# A minibinder interface on a Chloroflexota nucleotidyltransferase domain

A tryptophan marks one end of this binding site, which continues along a helix and across neighbouring strands and acidic loops. The target is a nucleotidyltransferase domain-containing protein from a Chloroflexota bacterium, and the binder has 87 residues. All structures and binding effects described here are computed, not measured.

Target sequence: MTRLPKLASNERLALNEYLARLRQQFAEKIVHVWLYGSKARGDSGSEADIDLLVVTQADGWEFEKKVNRLAVEIDLAYDVVLSDHLVDIDRFKQMAARHEPLYHSIQREGVDLWTTELQPTT

Starting binder: EEEEEFDESDEEAREKLRKEVKELLEELKEIRRKFRKKEKYDEESYIFFKEFKRLVRKILRKLKKLGGDNEDLLKELVKAVREFFEN

Structure prediction before any mutation:
């Protein structure tokens, strides 16, 4: 069972909207969406970013701009900062092979939001 | 050093806050100018997006604090966000 952190109401709504929009617009290009950092650990202070690693099927600069434009629209609507770090699948595999600190954090504390059912809204 | 967060309704406090927002809006435009030179996504571009988003949130919160006399600055924020992504 995936541990889901307790998020503020606006944060949960923002994240659900982000995932819904990604599934609607970019489903074929997204491999994983990982929540990490203090929100994933449950030890976030007020004002902490929502840290996301978005693993993609490799895409160019225009794709990255579209995803981040979407994120900013949601940030404005819900008063959050979605810090979505996009990496293609090859870069993600490289992070794993090199034991990069971010990859280690994902392995220990990350929450897979893409292939796992999200917690109900109560 | 004590921080005085009294809800002062005097014009001096509001004028200072408006000036702060205008300065932050100029900072957003500077980020866009540097960003315009990017040709591919990398760690540097991720950092630019992250700082941009944090600055947008900071401006929005100051606009909410400023209150009802903020429509011109809010329109500037929305425009700056749109232009950032239009290149």
């Amino acid at each position: 069972m995936t541990r889901l952190p307790k998020l503020a109401s606006n944060e949960r709504l923002a994240l659900n909207e982000y995932l819904a929009r990604l599934r609607q617009q970019f489903a074929e290009k997204i491999v994983h969406v990982w929540l990490y950092g203090s929100k994933a650990r449950g030890d976030s202070g007020s004002e902490a970013d929502i840290d996301l690693l978005v693993v993609t099927q490799a895409d160019g600069w225009e794709f990255e701009k579209k995803v981040n434009r979407l994120a900013v629209e949601i940030d404005l609507a819900y008063d959050v900062v979605l810090s979505d770090h996009l990496v293609d699948i090859d870069r993600f595999k490289q992070m794993a092979a090199r034991h990069e600190p971010l990859y280690h954090s994902i392995q220990r504390e990350g929450v897979d939001l893409w292939t796992t059912e999200l917690q109900p809204t109560t | 050093e004590e921080e005085e967060e009294f809800d002062e309704s005097d014009e001096e406090a509001r004028e200072k806050l408006r000036k702060e927002v205008k300065e932050l809006l100029e900072e957003l435009k500077e980020i866009r100018r540097k960003f315009r030179k990017k040709e591919k996504y990398d760690e540097e571009s991720y950092i630019f997006f992250k700082e941009f988003k944090r600055l947008v949130r900071k401006i929005l919160r100051k606009l909410k604090k400023l209150g009802g006399d903020n429509e011109d600055l809010l329109k500037e924020l929305v425009k700056a966000v749109r232009e950032f992504f239009e290149n």

A binder loop lies against the tryptophan, target Trp61. The binder's second helix crosses the site, and its third meets the target helix around Val72. Each trial modifies the baseline, the best design so far, and is compared with it.

## The binder's loop and flanking contacts

Trial 1. For the Phe35→Tyr + Lys50→Arg variant, the interface is predicted to bind better. Binder loop residue 35 still rests against target Trp61, while residue 50, in the second helix, still only grazes target Asp49 and Ser83. Nearby, binder Lys37 and Lys38 form new contacts with Trp61, and Lys40 with target Asp59, although binder Tyr41 and Ser45 leave the tryptophan. A better-seated loop may explain the gain. Both replacements enter the baseline.

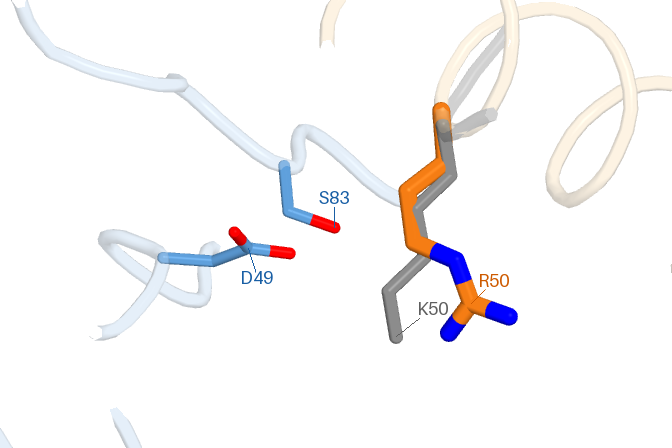
Lys50→Arg beside target Asp49 and Ser83, with the old side chain gray, the new one orange and target residues blue. In every panel, a dashed line is a polar contact in that particular model; the text counts only contacts that most of the models share.

Trial 2. Engagement of the target by the Lys53→Glu + Arg54→Leu variant is predicted to wane. In the second helix, binder Lys53 forms a salt bridge with target Asp84 and hydrogen bonds to Asn68 and the Leu82 backbone. Glutamate loses these and brings negative charge near target Asp75 and Asp84. Leucine keeps the contact with target Val81 but not the bridge to Asp49. Both replacements seem ill suited to an acidic surface.

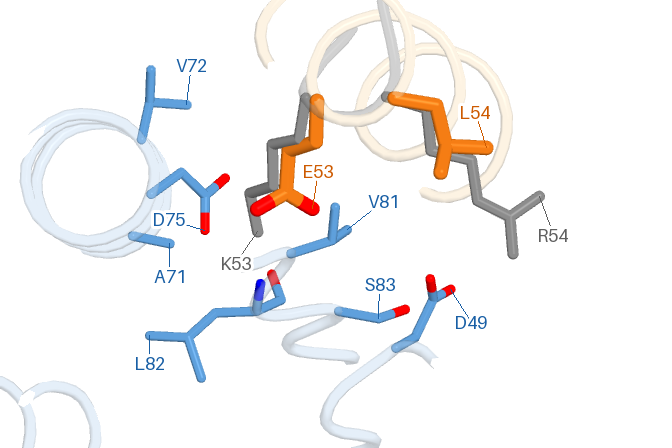
Lys53→Glu + Arg54→Leu near target Asp49, Asp75, Val81 and Leu82.

Trial 3. With Glu43→Asp + Phe85→Tyr applied, predicted binding is greatly reduced. Binder Asp43, in the second helix, keeps the hydrogen bond to target His85 and adds a salt bridge to Arg91. In the third helix, tyrosine gains a hydrogen bond to target Asn68 but loses contact with Lys65. The loop contacts gained in trial 1 disappear, which may outweigh the new polar bonds.

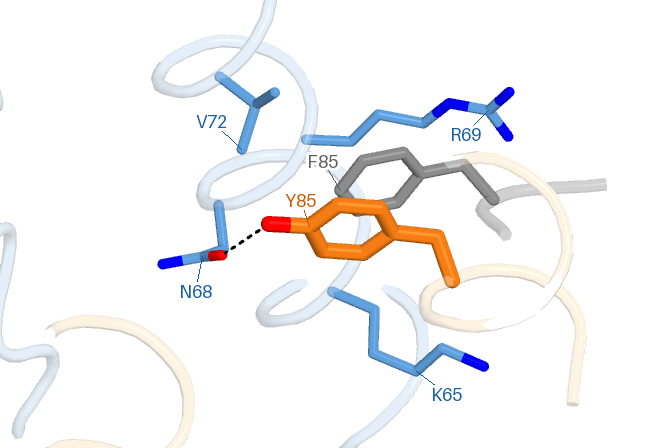
Phe85→Tyr beside target Lys65, Asn68, Arg69 and Val72.

Trial 4. For the Lys40→Arg + Arg50→Lys variant, the modelled interface binds worse. Binder Lys40, in the loop, pairs with target Asp59 and Asp88, whereas arginine holds only Asp88. The restored Lys50 gains a bridge to target Asp49, but binder Tyr41 and Tyr46 lose hydrogen bonds to target Thr56 and Ser83. The new bridge apparently does not compensate.

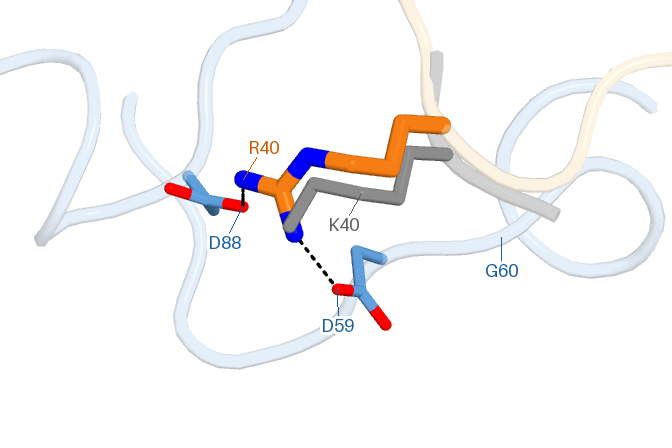
Lys40→Arg near target Asp59, Gly60 and Asp88.

## The second helix and adjoining positions

Trial 5. Engagement by the Lys53→Phe + Asn87→Asp variant is expected to fall sharply. Phenylalanine still touches target Asn68 and Val72 but cannot supply lysine's hydrogen bonds or charge. The binder's terminal residue 87 loses its faint contact with target Lys65, and the binder adopts a different pose. Nonpolar contact alone seems insufficient at position 53.

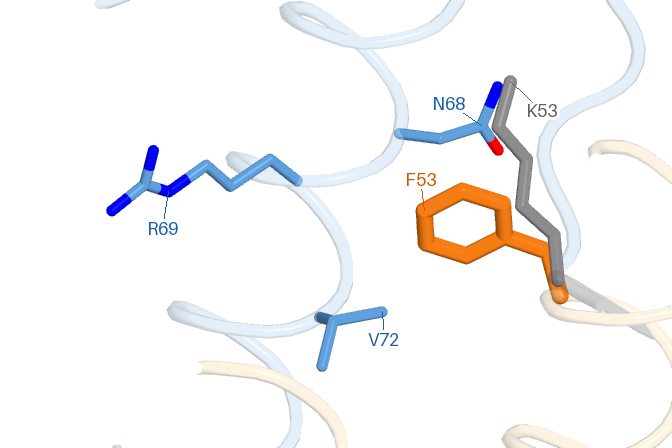
Lys53→Phe near target Asn68, Arg69 and Val72, with the old binder laid onto the new pose.

Trial 6. With Ser45→Arg + Arg61→Lys applied, binding is presumably reduced. Binder Lys61 preserves the salt bridges to target Glu47 and Asp79, and Arg45 adds one to Glu64 while touching Trp61. However, binder Asp42 now lies near the like-charged Glu64, and the loop loses contacts with target Asp59 and the Trp61 backbone. The larger residue 45 may displace the loop.

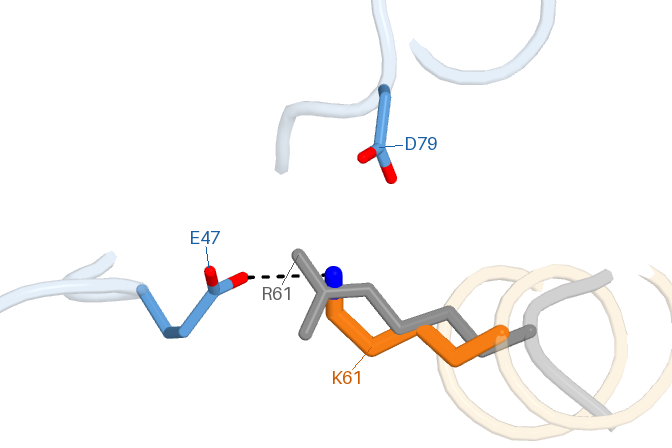
Arg61→Lys beside target Glu47 and Asp79.

Trial 7. For the Phe52→Thr + Arg57→Lys variant, the interface is predicted to bind far worse. The small threonine gives up phenylalanine's contact with target Val72. Binder Arg57 engages target Glu47 and Asp79 through both their charges and their backbones, and of these bonds lysine keeps only the Glu47 bridge. Either loss could contribute.

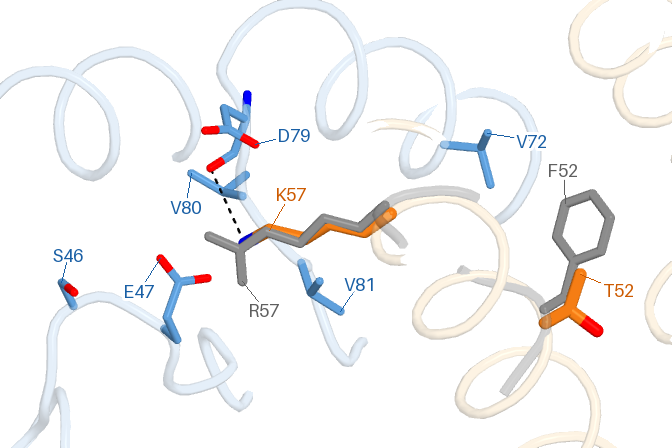
Phe52→Thr + Arg57→Lys near target Glu47, Val72, Asp79 and Val81.

Trial 8. Engagement by the Tyr41→Glu + Glu43→Lys variant drops steeply in the prediction. Binder loop residue Tyr41 hydrogen-bonds to target Thr56 and the Ala58 backbone, and nestles among Asp59, Gly60, Glu64, Leu86 and Val87. Glutamate, charged and lacking a ring, holds none of these. Binder Lys43 also loses the bond to target His85.

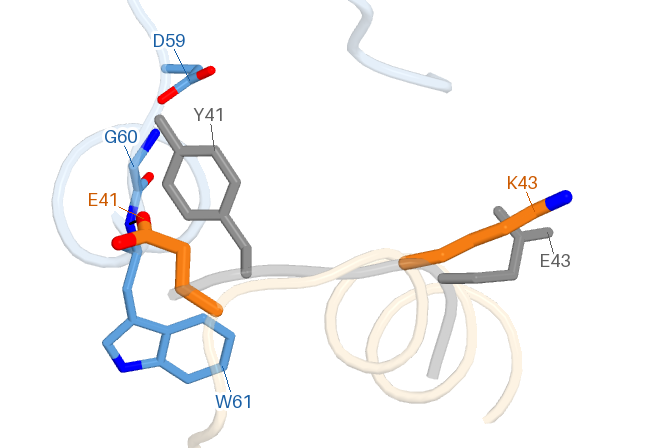
Tyr41→Glu + Glu43→Lys near target Asp59, Gly60 and Trp61, with the old binder laid onto the new pose.

Trial 9. With Val56→Thr + Arg57→Lys applied, expected binding is much reduced. The more polar binder residue 56 moves from target Leu76 to Val72. Lys57 abandons target Glu47 and Asp79 for Asp75 and the Leu82 backbone. The binder loop also loses contacts, suggesting a disturbance across the interface.

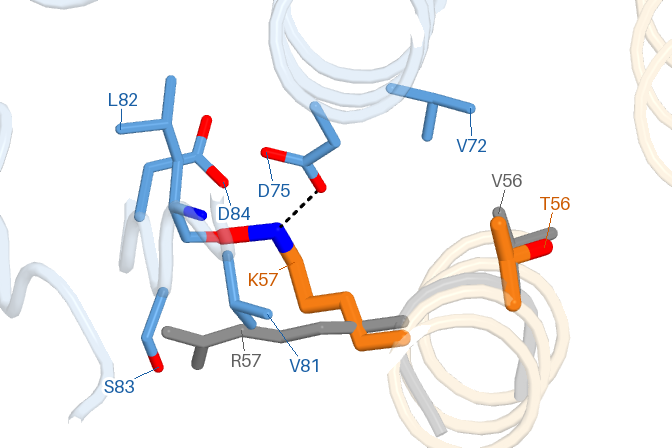
Val56→Thr + Arg57→Lys near target Val72, Asp75 and Leu82, with the old binder laid onto the new pose.

Trial 10. For the Arg57→Lys + Val81→Phe variant, the computed interface binds far worse. Binder Phe81, in the third helix, extends its contact from target Val72 to Arg69. Lys57 keeps both salt bridges this time, but again lacks the contacts with target Val80 and the Glu47 backbone. Arginine's broad, multiply bonding head may matter beyond its charge, although this replacement is never tested alone.

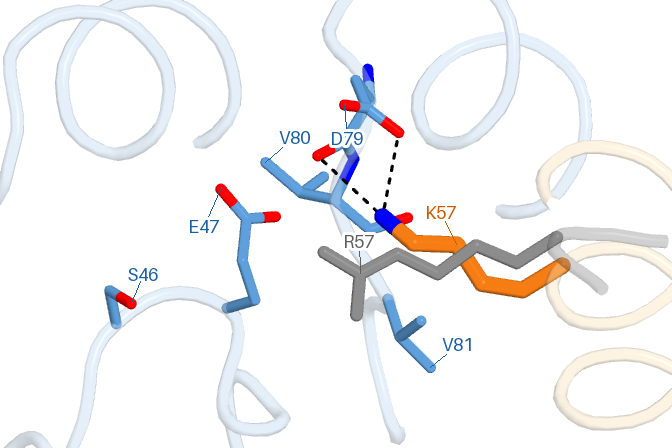
Arg57→Lys beside target Glu47, Asp79, Val80 and Val81.

Trial 11. Engagement by the Lys53→Asn + Arg61→Trp variant is predicted to weaken greatly. No reliable pose emerges, so the new contacts cannot be read. Both replacements remove positive charges that face target acids, which is a plausible cause.

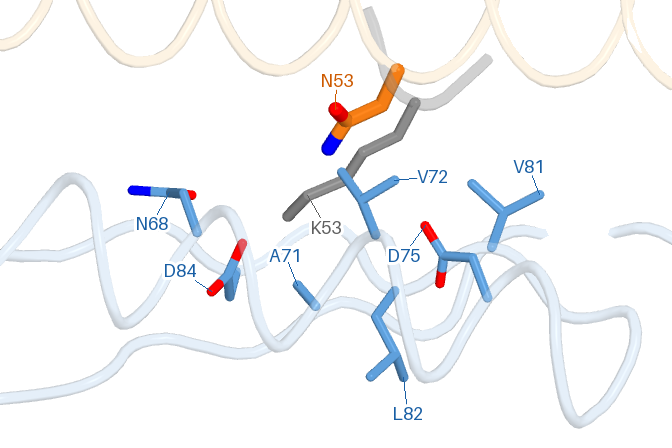
Lys53→Asn near target Asn68, Asp75, Leu82 and Asp84.

## The third helix and the tryptophan end

Trial 12. With Arg61→Glu + Phe85→Leu applied, binding is presumably reduced. Binder Glu61 exchanges the bridges to target Glu47 and Asp79 for likely repulsion from Glu47. Leucine retains target Arg69 and Val72 but not Lys65 or Asn68, and the pose shifts.

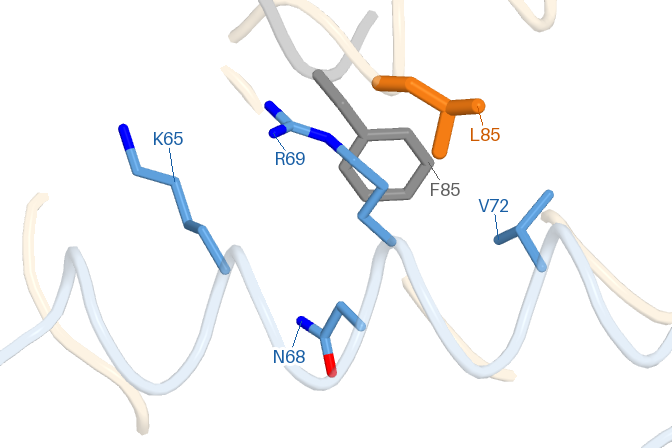
Phe85→Leu beside target Lys65, Asn68, Arg69 and Val72.

Trial 13. For the Lys38→Phe + Phe85→Glu variant, the interface is expected to bind far worse. Binder Phe38 leans on target Trp61, but the backbone hydrogen bond there is lost. Glu85 pairs with target Arg69 while releasing Lys65, Asn68 and Val72. A salt bridge seems a poor substitute for the ring's broad coverage.

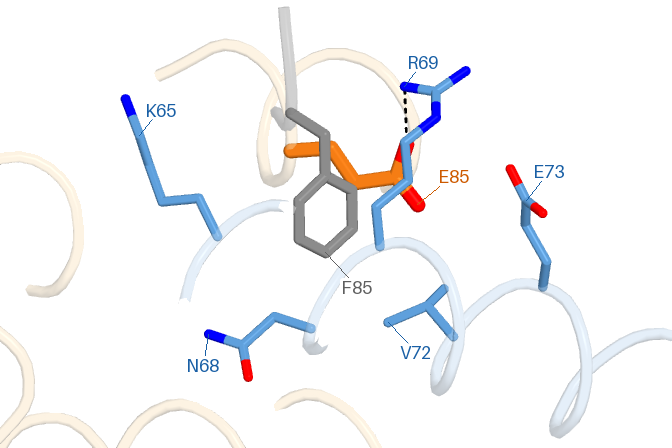
Phe85→Glu near target Lys65, Asn68, Arg69 and Val72.

Trial 14. Engagement by the Glu39→Gly + Tyr41→Trp variant declines sharply in the model. Binder loop residue 39 loses its backbone bond to target Gly60. Trp41 contacts target Trp61 and Glu64 but leaves Thr56, Ala58, Leu86 and Val87. The larger ring probably does not fit tyrosine's niche, and glycine may loosen the loop.

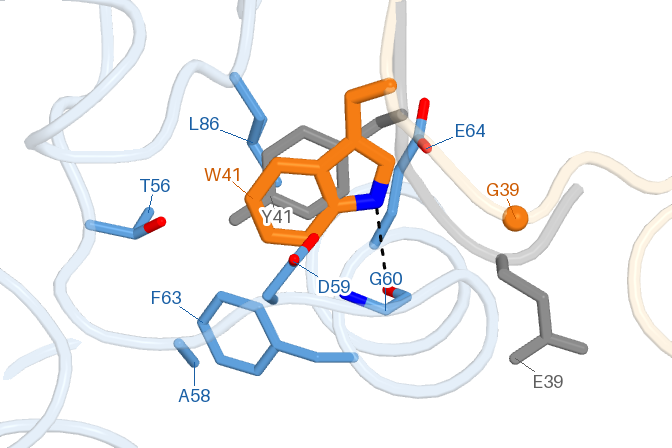
Glu39→Gly + Tyr41→Trp near target Thr56, Ala58, Gly60, Glu64 and Leu86.

Trial 15. With Val56→Ile + Glu86→Asp applied, predicted binding is enhanced. In the second helix, the longer isoleucine reaches target Val72 as well as Leu76. In the third, Asp86 forms a salt bridge with target Arg69, where glutamate only brushes Lys65. Binder Tyr35 and Tyr41 gain hydrogen bonds to the target backbone, though some contacts lapse, including that of binder Glu43 with target His85. Either replacement may help, and both enter the baseline.

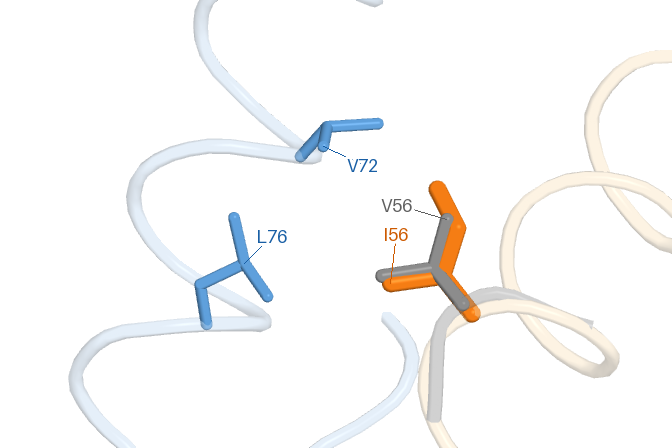
Val56→Ile beside target Val72 and Leu76.

## Around target Asp84

Trial 16. For the Lys40→Arg + Lys53→Gln variant, the interface is predicted to bind worse. Binder Arg40 loses the bridges to target Asp59 and Asp88 and only skims Trp61. Gln53 hydrogen-bonds to target Asp75 and the Leu82 backbone, but loses Asn68 and, being neutral, the Asp84 bridge.

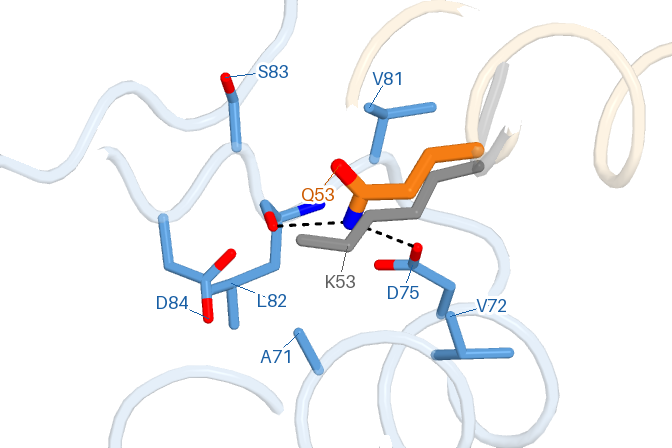
Lys53→Gln near target Asp75, Val81, Leu82 and Asp84.

Trial 17. Engagement by the Tyr46→His + Lys53→Gln variant is expected to wane severely. Binder Tyr46, in the second helix, hydrogen-bonds to target Ser83 and lies over Asp84 and His85. The shorter histidine leaves this strand and only grazes target Glu64. Gln53 keeps just the Leu82 backbone bond, so losses around the same strand may compound.

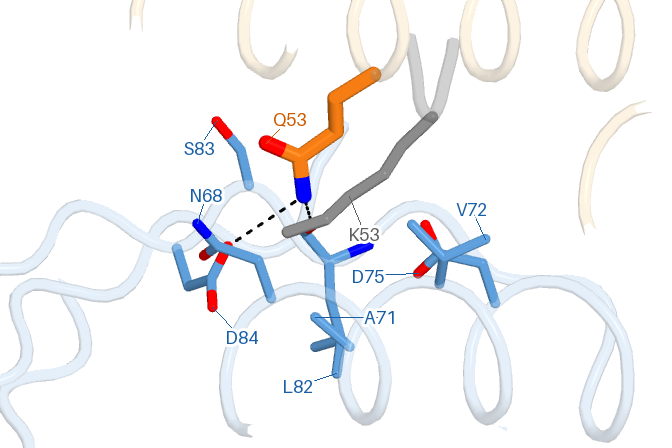
Lys53→Gln near target Asn68, Leu82, Ser83 and Asp84.

## What the target favors

The best design comes from trial 15 and carries Phe35→Tyr + Lys50→Arg + Val56→Ile + Glu86→Asp. It is predicted to bind far better than the start, with a confidently modelled interface.

Final binder: EEEEEFDESDEEAREKLRKEVKELLEELKEIRRKYRKKEKYDEESYIFFREFKRLIRKILRKLKKLGGDNEDLLKELVKAVREFFDN

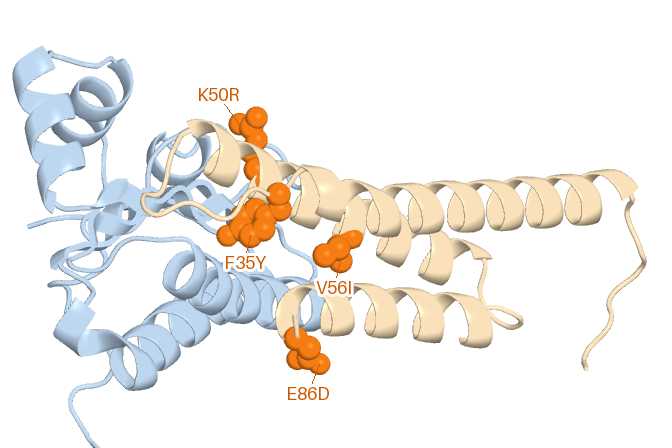
The final complex, with the target pale blue, the binder pale orange and side chains that differ from the start as orange spheres.

Because replacements come in pairs, individual preferences remain inferences. The predictions favor positive binder residues facing the target's acids: Lys40 at Asp59 and Asp88, Lys53 at Asp84, Arg54 at Asp49, and Arg57 and Arg61 at Glu47 and Asp79. Target Arg69 instead suits an acid, binder Asp86.

They also favor tyrosines at binder positions 35, 41 and 46, where rings and hydrogen bonds together engage target Trp61, the Thr56 niche and the Ser83 strand. The target helix from Lys65 to Leu76 suits nonpolar side chains, notably binder Ile56 and Phe85.

The models argue against removing or reversing the charge at binder position 53, replacing Tyr41 or Phe85, and treating lysine and arginine as interchangeable. They also caution against adding a salt bridge at the expense of the loop's hold on target Asp59 and Trp61.